The target was 2-hydroxy-3-oxopropionate reductase from Escherichia coli, or a portion of it: MKLGFIGLGIMGTPMAINLARADHQLHVTTIGPVADELLSLGAVSVETARQVTDASDIIFIMVPDTPQVEDVLFGENGCTKASLKGKTIVDMSSISPIETKRFARQVNETGRRLSRCASLRR

The starting binder was a nanobody: QVQLVESGGGLVQSGDSLRLSCTASGRGILPLGMGWYRQAPGKRRELVADINLVFGIKYADSVKGRFTISRDNTKDTVYLQMNSLKPEDTAVYYCNALIVEDDEDYWGKGTQVTVSS

Structure prediction before any mutation:
Amino acid sequence: MKLGFIGLGIMGTPMAINLARADHQLHVTTIGPVADELLSLGAVSVETARQVTDASDIIFIMVPDTPQVEDVLFGENGCTKASLKGKTIVDMSSISPIETKRFARQVNETGRRLSRCASLRR
Amino acid sequence: QVQLVESGGGLVQSGDSLRLSCTASGRGILPLGMGWYRQAPGKRRELVADINLVFGIKYADSVKGRFTISRDNTKDTVYLQMNSLKPEDTAVYYCNALIVEDDEDYWGKGTQVTVSS
């Protein structure tokens, strides 16, 4: 299973490290530098959300707010600019359920999935 | 579909230990979270312990220091080591898995744990 992680801020970096420690091949992108620990665990840094998406089966998103989630998904180099067939996008950002459902409908029109990880939010 | 197979329940005395295991099976799945819930007679099902590949480990306050959750990702198997068991731990213990592709929780059939005084 190839994994992608978009957004390596204060919350995203430890989450990505957890995935890398679980022996998952990880492609990552963020604004700014990628933590050395993550790279030493074998994570591959790429420049764009599209590149993360192209390299991955499941893509995690952890960014601050709705505008950033929208840009990650639909922006110039966003996830939807990649081939999305058979891939799952998991939005872990703290945005409203209404916005998550709206984005999921837009992504799903191309045969893709956008979901939230709910196990720790219940 | 995804199936969860639990084992390790039984009848023990207060102060004893038990080890529960649960294996998730299915094609093309990522069990992002795996864990244990329990339900005693007349009570609501409650979280005991959860291990999530992204968010890490969580325990109920009532079991911290006595129970340890662990996971073998090569087998998609979660374990619950239950030490210093008390009669209050008597319940049906259910395995739970969150499968990221489905964004759904899956549940095992449960295994009975009974702790006599």
């Amino acid at each position: 299973m190839k994994l992608g992680f978009i957004g390596l801020g204060i919350m995203g970096t430890p989450m990505a490290i957890n995935l890398a420690r679980a022996d998952h091949q990880l492609h990552v992108t963020t604004i700014g530098p990628v933590a050395d620990e993550l790279l030493s665990l074998g994570a591959v840094s790429v420049e764009t959300a599209r590149q993360v998406t192209d390299a991955s089966d499941i893509i995690f998103i952890m960014v601050p707010d709705t505008p950033q989630v929208e840009d990650v998904l639909f922006g110039e180099n966003g996830c939807t600019k990649a081939s999305l067939k058979g891939k799952t996008i998991v939005d872990m950002s703290s945005i409203s359920p209404i916005e998550t459902k709206r984005f999921a409908r837009q992504v799903n029109e191309t045969g893709r999935r956008l979901s939230r990880c709910a196990s720790l939010r219940r | 579909q995804v199936q969860l197979v639990e084992s390790g329940g039984g009848l023990v005395q207060s102060g004893d230990s038990l080890r529960l295991s649960c294996t998730a099976s299915g094609r093309g799945i990522l069990p992002l979270g795996m864990g244990w819930y329990r339900q005693a007679p007349g009570k609501r099902r409650e979280l005991v312990a959860d291990i999530n590949l992204v968010f890490g480990i969580k325990y109920a306050d009532s079991v911290k220091g006595r129970f340890t959750i662990s996971r073998d990702n090569t087998k998609d198997t979660v374990y619950l080591q239950m030490n210093s068991l008390k009669p209050e731990d008597t319940a049906v213990y259910y395995c739970n898995a969150l499968i990221v592709e489905d964004d759904e929780d899956y549940w095992g059939k449960g295994t009975q744990v009974t702790v006599s005084s």

The site was a largely hydrophobic surface, where target strand residues I58, F60 and V90 joined helix residues M15, L19 and L120 and loop residue M92. From the nanobody's first binding loop, CDR1, L30 lay against target I58 and L32 against F60. In CDR2, V54 and F55 covered the area around target M15. In CDR3, V100 met target I58 and V90. Numbering is sequential along each chain and follows no antibody scheme.

All structures and outcomes here came from a structure prediction model, so real binding may differ. Each round applied substitutions to the baseline, the best design up to that point.

In round 1, L32Q+V100I+D103W was predicted to be highly damaging. The model could not place the variant reliably, leaving no new contacts to inspect. Glutamine may have been too polar for L32's spot against target F60, but the round also enlarged V100 and put a bulky ring where D103 had only grazed target R113 and A118.

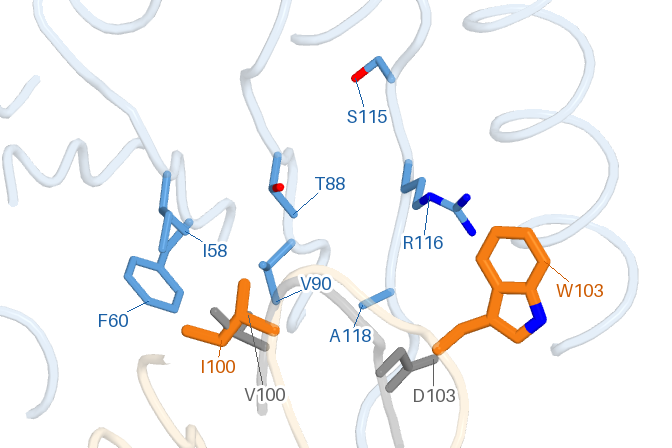
V100I and D103W near target I58, V90 and A118, with old side chains in gray, new ones in orange and target residues in blue. The close-ups each come from a single predicted structure, whose polar contacts are dashed; the text counts only contacts that most of the models share.

Round 2 tried L32F+L98K+D105A, and predicted affinity fell. No dependable binding mode emerged. In the baseline, L32 had rested on target F60 and L98 on S119, while D105 formed a salt bridge with target R122. Alanine cannot make that bridge, which was one possible cost.

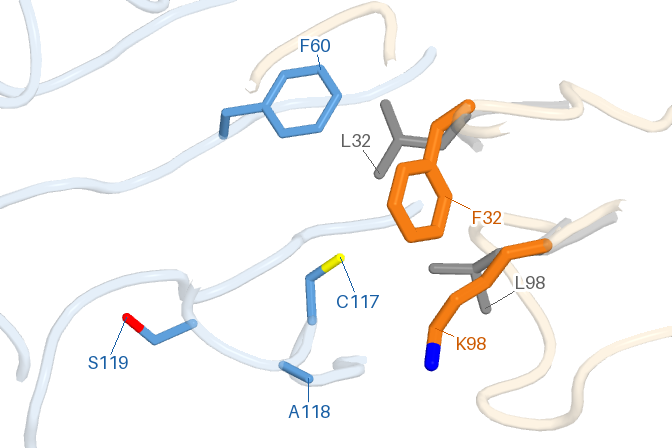
L32F and L98K with target F60, C117, A118 and S119.

With L32E+L53W+V54I, round 3 was expected to give a much weaker binder. Its position on the target was uncertain. A charge beside target F60 seemed a likely liability, though a larger residue at 53, or a change in V54's fit against target M15, L19 and M92, could also have mattered.

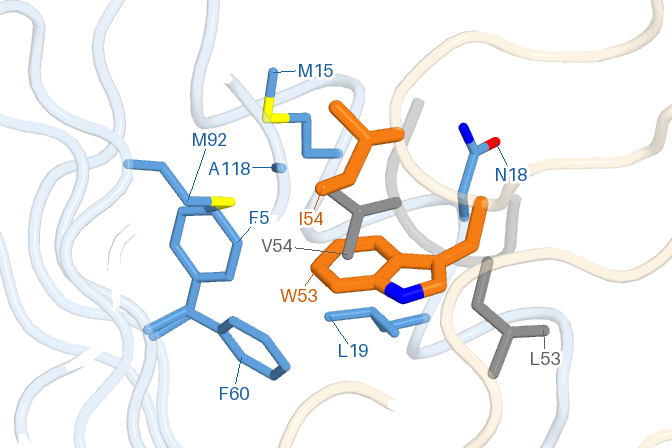
V54I and L53W with target M15, N18, L19 and M92.

In round 4, L30F+L53E+V54L was predicted to improve binding, and it became the baseline. Where L30 had leaned on target I58, the ring of F30 also reached M1, L3 and H24. E53 replaced a glancing contact with a hydrogen bond to target H24. L54 kept valine's contacts, including a backbone hydrogen bond to target N18, and extended to F60. Fuller hydrophobic coverage and the new polar bond may all have contributed.

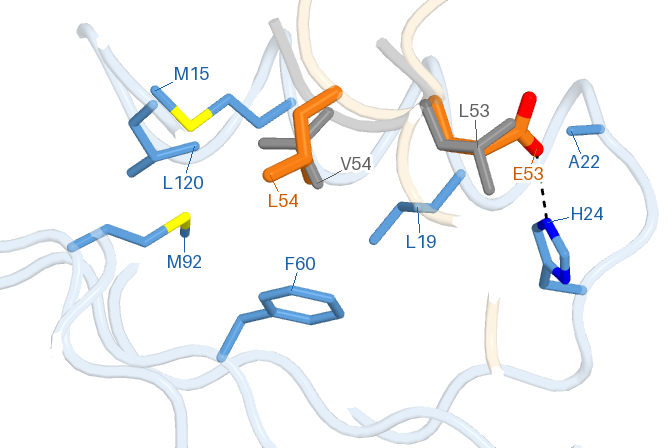
V54L and L53E with target M15, L19, H24, F60 and M92.

Predicted affinity decreased with V100T+E101A+D103W in round 5. T100 held on to target I58 but lost V90, and the backbone hydrogen bond from position 101 moved from target R113 to R116. W103 spread across target V90, A118, S119 and L120 and bonded to the S119 backbone. Those additions were not enough, perhaps because polar threonine suited the hydrophobic strands less well than valine.

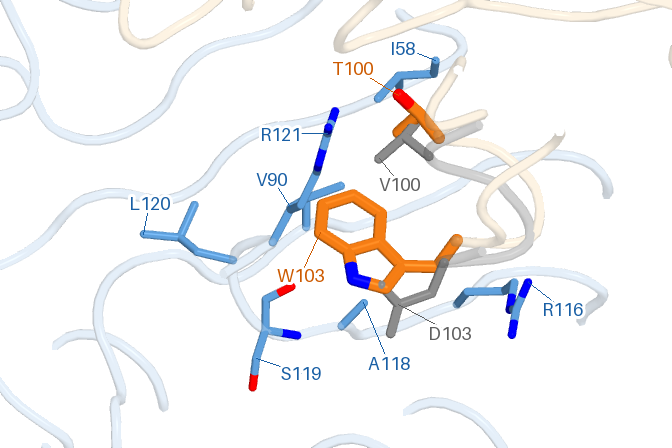
D103W and V100T with target I58, V90, A118, S119 and L120.

Round 6, G28F+K58W+V100Y, was predicted to impair binding severely. The model found no convincing complex. Tyrosine may have been too large for V100's place on target I58 and V90, although new rings at binder positions 28 and 58, previously near target M1 and R122, could also have interfered.

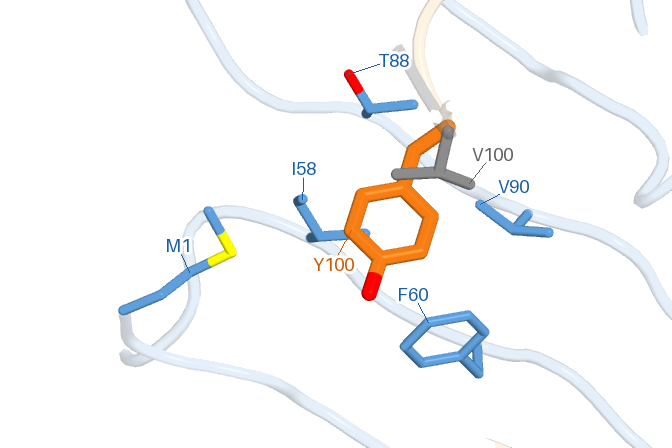
V100Y with target I58, F60, T88 and V90.

G28D+F30L+L54T followed in round 7, and predicted affinity fell steeply. There was no trustworthy pose to interpret. The variant shrank both F30 and L54, which had the broadest contacts in the baseline, so lost hydrophobic coverage was a plausible cause. It also added a charge where G28 had brushed target M1.

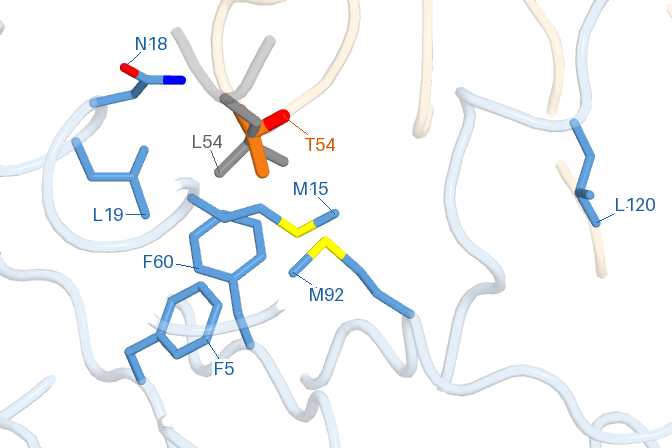
L54T with target M15, L19, F60 and M92.

In round 8, L54Y+G56R was expected to yield a far weaker binder. Its placement was also unresolved. Tyrosine may not have fitted where L54 sat among target M15, L19, F60 and M92, and arginine added bulk and charge where G56 had passed close to target N18.

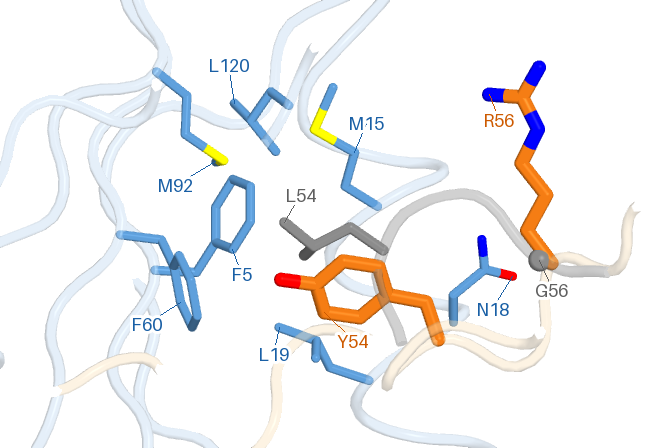
L54Y and G56R laid onto the baseline's pose, near target M15, N18, L19 and F60.

Round 9 combined F30L+L54S+E101Q and was predicted to be very damaging. The model did not settle on a binding mode. As in round 7, the ring at 30 was gone and position 54 had become small and polar, probably a poor match for target M15, L19 and F60.

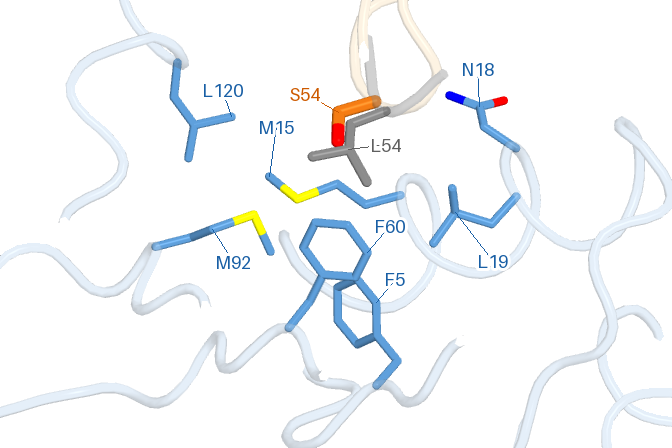
L54S laid onto the baseline's pose, near target M15, L19, F60 and M92.

For E53R+L54A+L98I in round 10, predicted affinity decreased. R53 still hydrogen-bonded to target H24, and A54 kept target M15 and the N18 bond, but it no longer reached L19, F60 or M92. Binder I98, F55 and V100 picked up target R122, M92 and F60, respectively, which apparently did not make up for the missing leucine.

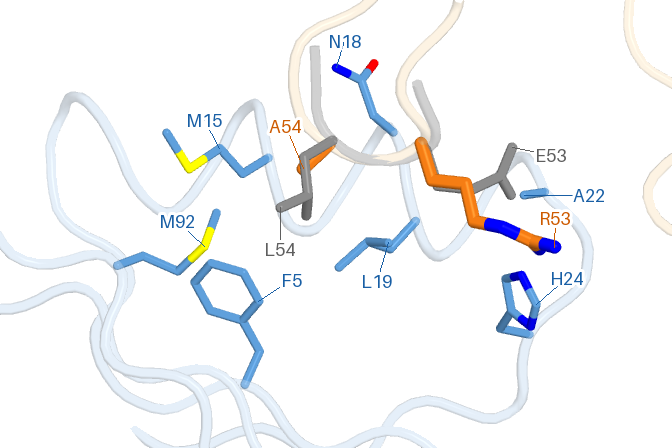
L54A and E53R with target M15, N18, L19 and H24.

Round 11 introduced I29V+E53I+E101H, which was predicted to impair binding. I53 traded the hydrogen bond with target H24 for a nonpolar contact with L19, and V29 lost a faint touch on target M1. H101 bonded to target T88 and R116 in place of R113. Elsewhere, L32 gained target L120 while V100 lost V90. The losses at H24 and V90 may have outweighed the gains.

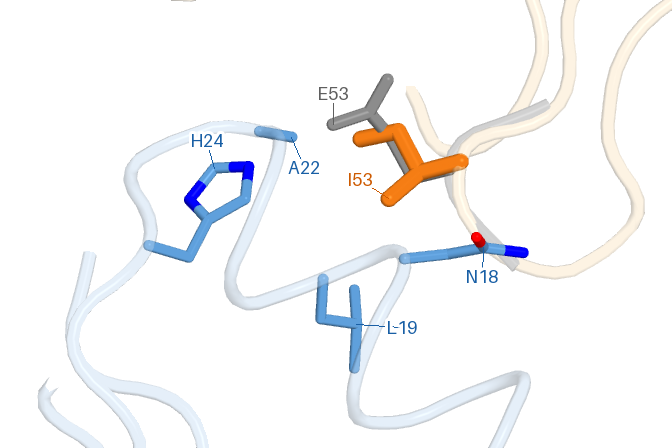
E53I with target N18, L19, A22 and H24.

In round 12, F55L+E101Q+D103A raised predicted affinity, and all three substitutions were carried forward. L55 stayed on target L120 but left M15. Q101 gave up the backbone bond to target R113 and only skimmed M1, I58 and T88, while A103 remained peripheral. These contacts did not explain the gain, though shedding two negative charges beside a hydrophobic surface might have helped.

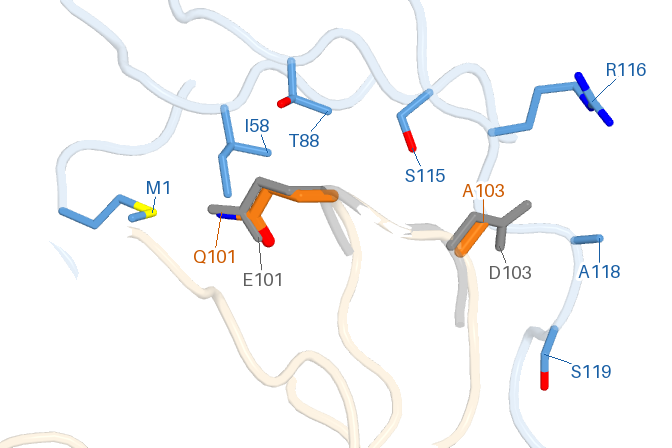
E101Q and D103A with target M1, I58, T88, S115 and R116.

F30L+G33I+E53L, in round 13, was predicted to be strongly damaging. L30 touched target L3 and F60, abandoning M1, H24 and I58. L53 exchanged the target H24 bond for M15 and L19, and I33 swapped a backbone bond to target R121 for contact with S119. Although Q101 gained target I58, L32 lost target F60, and L54 lost target L19 and its N18 bond. This suggested that the loops had shifted, disturbing even unchanged residues.

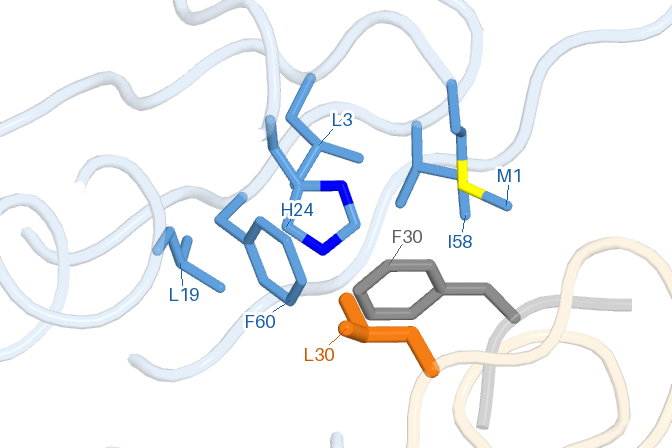
F30L with target M1, L3, H24, I58 and F60.

Round 14 tested F30V+L32Y+A97L, and predicted affinity dropped sharply. The complex could not be modelled with confidence. Valine was probably too short to span target M1, L3, H24 and I58 as F30 had, and extra bulk at binder positions 32 and 97 may have added to the problem.

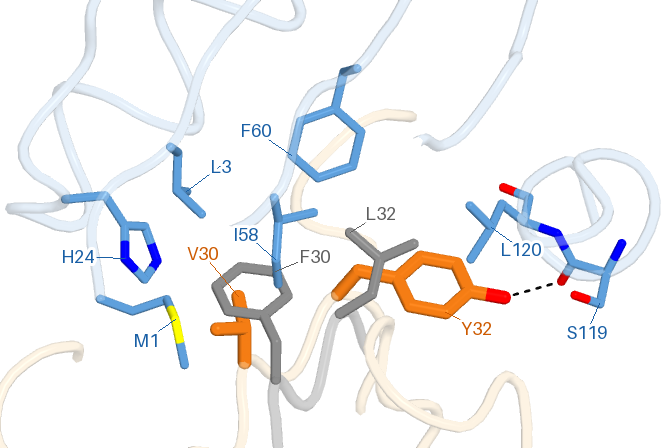
F30V and L32Y with target M1, L3, H24, I58 and F60.

In round 15, E53G+L54I was expected to make a weaker binder. I54 retained all of leucine's partners, while G53 replaced the bond to target H24 with one between its own backbone and that of target L19. Losing the H24 bond, loosening the loop with glycine or altering the side chain's branching at 54 could each have been responsible.

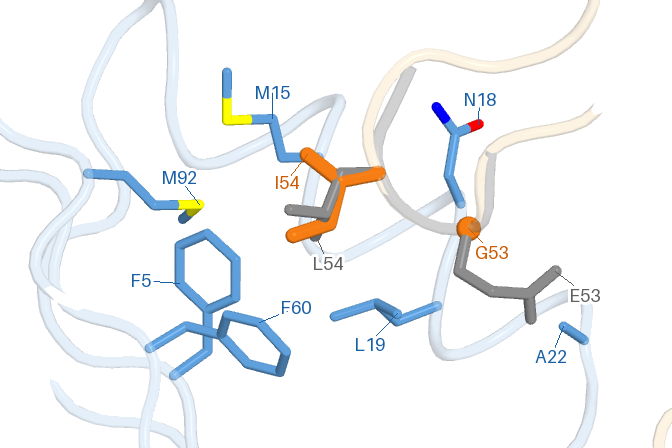
L54I and E53G with target M15, N18, L19, F60 and M92.

Round 16 brought M34D+K58Y+L98A and a large decrease in predicted affinity. Binder K58 had been hydrogen-bonded to the backbone of target R122, with M34 and L98 lightly touching target R121. None of the replacements held a stable contact. The residue at 34 usually points into a nanobody's core, so aspartate may also have unsettled the fold beneath CDR1.

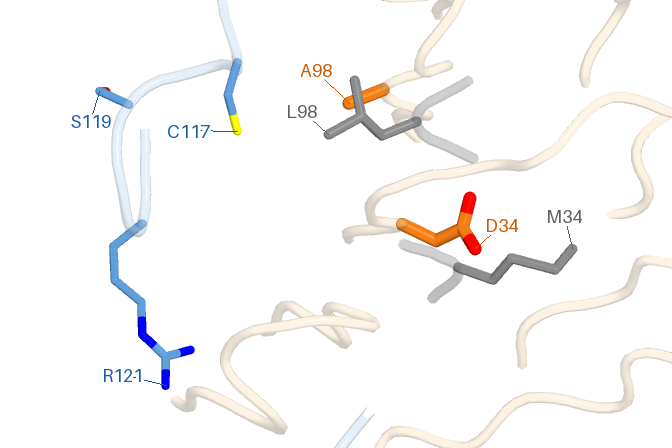
L98A and M34D with target C117, S119 and R121.

In round 17, N96W+L98V was predicted to be tolerated, with essentially no change, and the baseline was kept. The hydrogen bond from N96 to target R121 disappeared, as did L98's light contacts with target C117 and R121. That suggested these interactions contributed little.

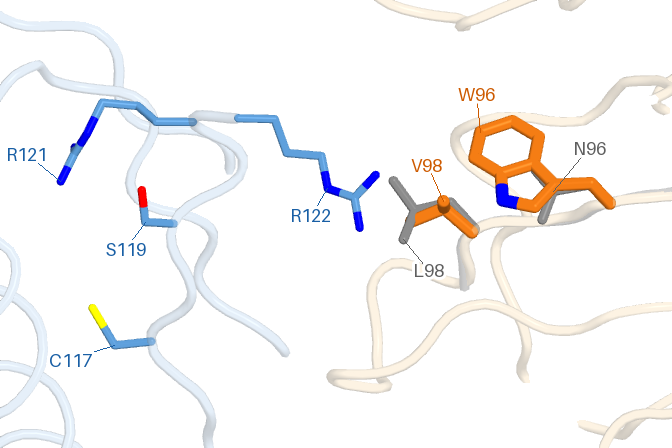
N96W and L98V with target C117, S119, R121 and R122.

Predicted affinity fell with M34N+K58Q+Q101G in round 18. N34 and Q58 lost their predecessors' contacts with target R121 and R122, and G101 hovered near target R113 and S115 instead of M1, I58 and T88. Neighbouring V100 also lost target V90, perhaps because glycine made CDR3 more flexible.

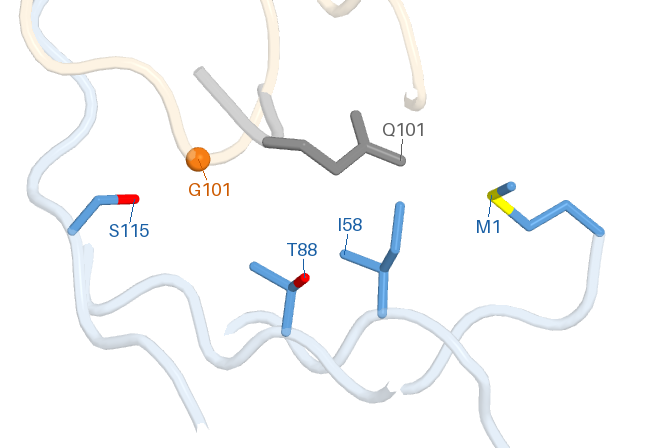
Q101G with target M1, I58, T88 and S115.

Round 19 paired G33I+N96R, which was predicted to be advantageous and became the baseline. Both positions lost their hydrogen bonds to target R121 and made no lasting contact in return, while L55 gained target M15. An indirect adjustment of the fit was possible, but the contacts gave no clear explanation. G33I had also appeared in round 13, a reminder that a substitution cannot be judged from one combination.

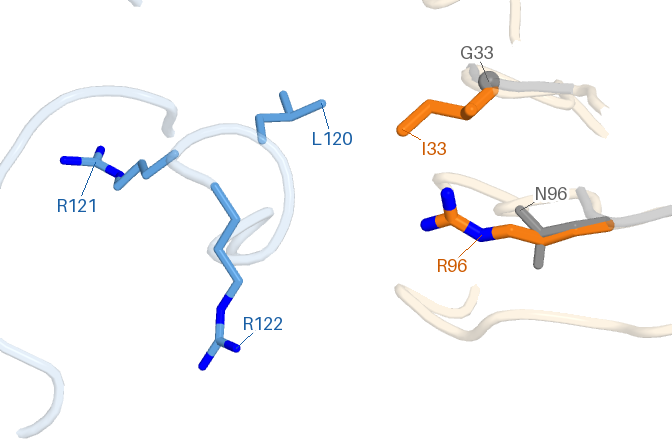
N96R and G33I with target L120, R121 and R122.

That design was the best overall, with this sequence: QVQLVESGGGLVQSGDSLRLSCTASGRGIFPLIMGWYRQAPGKRRELVADINELLGIKYADSVKGRFTISRDNTKDTVYLQMNSLKPEDTAVYYCRALIVQDAEDYWGKGTQVTVSS

It carried L30F+G33I+L53E+V54L+F55L+N96R+E101Q+D103A and was expected to be a much stronger binder than the starting nanobody. Confidence in its modelled interface was moderate.

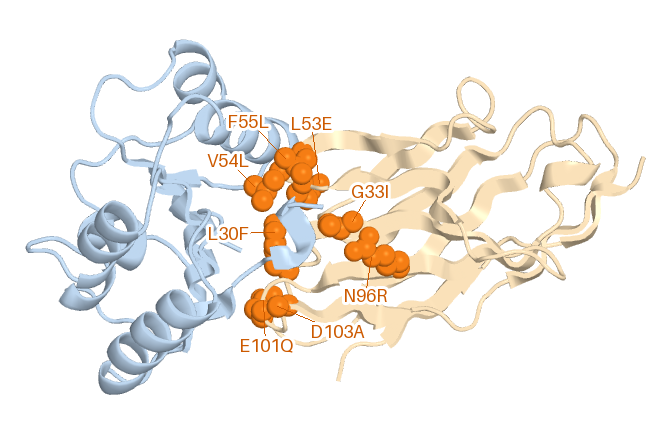
The whole final complex, with the target in pale blue, the binder in pale orange and side chains that differ from the start as orange spheres.

No substitution was tested alone, so the lessons rest on patterns across rounds. The predictions favored well-sized hydrophobic side chains in all three binder loops. Phenylalanine at 30 spanned target M1, L3, H24 and I58, and leucine at 54 fitted among target M15, L19, F60 and M92 while its backbone bonded to N18. Supporting them were leucine at 32 on target F60 and L120, leucine at 55 on target M15, and valine at 100 on target I58 and V90.

Around that core, the favored design had glutamate at 53 and framework N73 hydrogen-bonding to target H24, neutral residues at 101 and 103, and isoleucine at 33 paired with arginine at 96. Hydrogen bonds to target R121 appeared dispensable. The predictions disfavored combinations that shrank binder F30, exchanged L54 for something smaller, polar, aromatic or differently branched, or replaced L32, M34, E53, K58 or V100. In these models, extra contacts elsewhere did not compensate for disturbing the hydrophobic fit at 30, 54 and 100.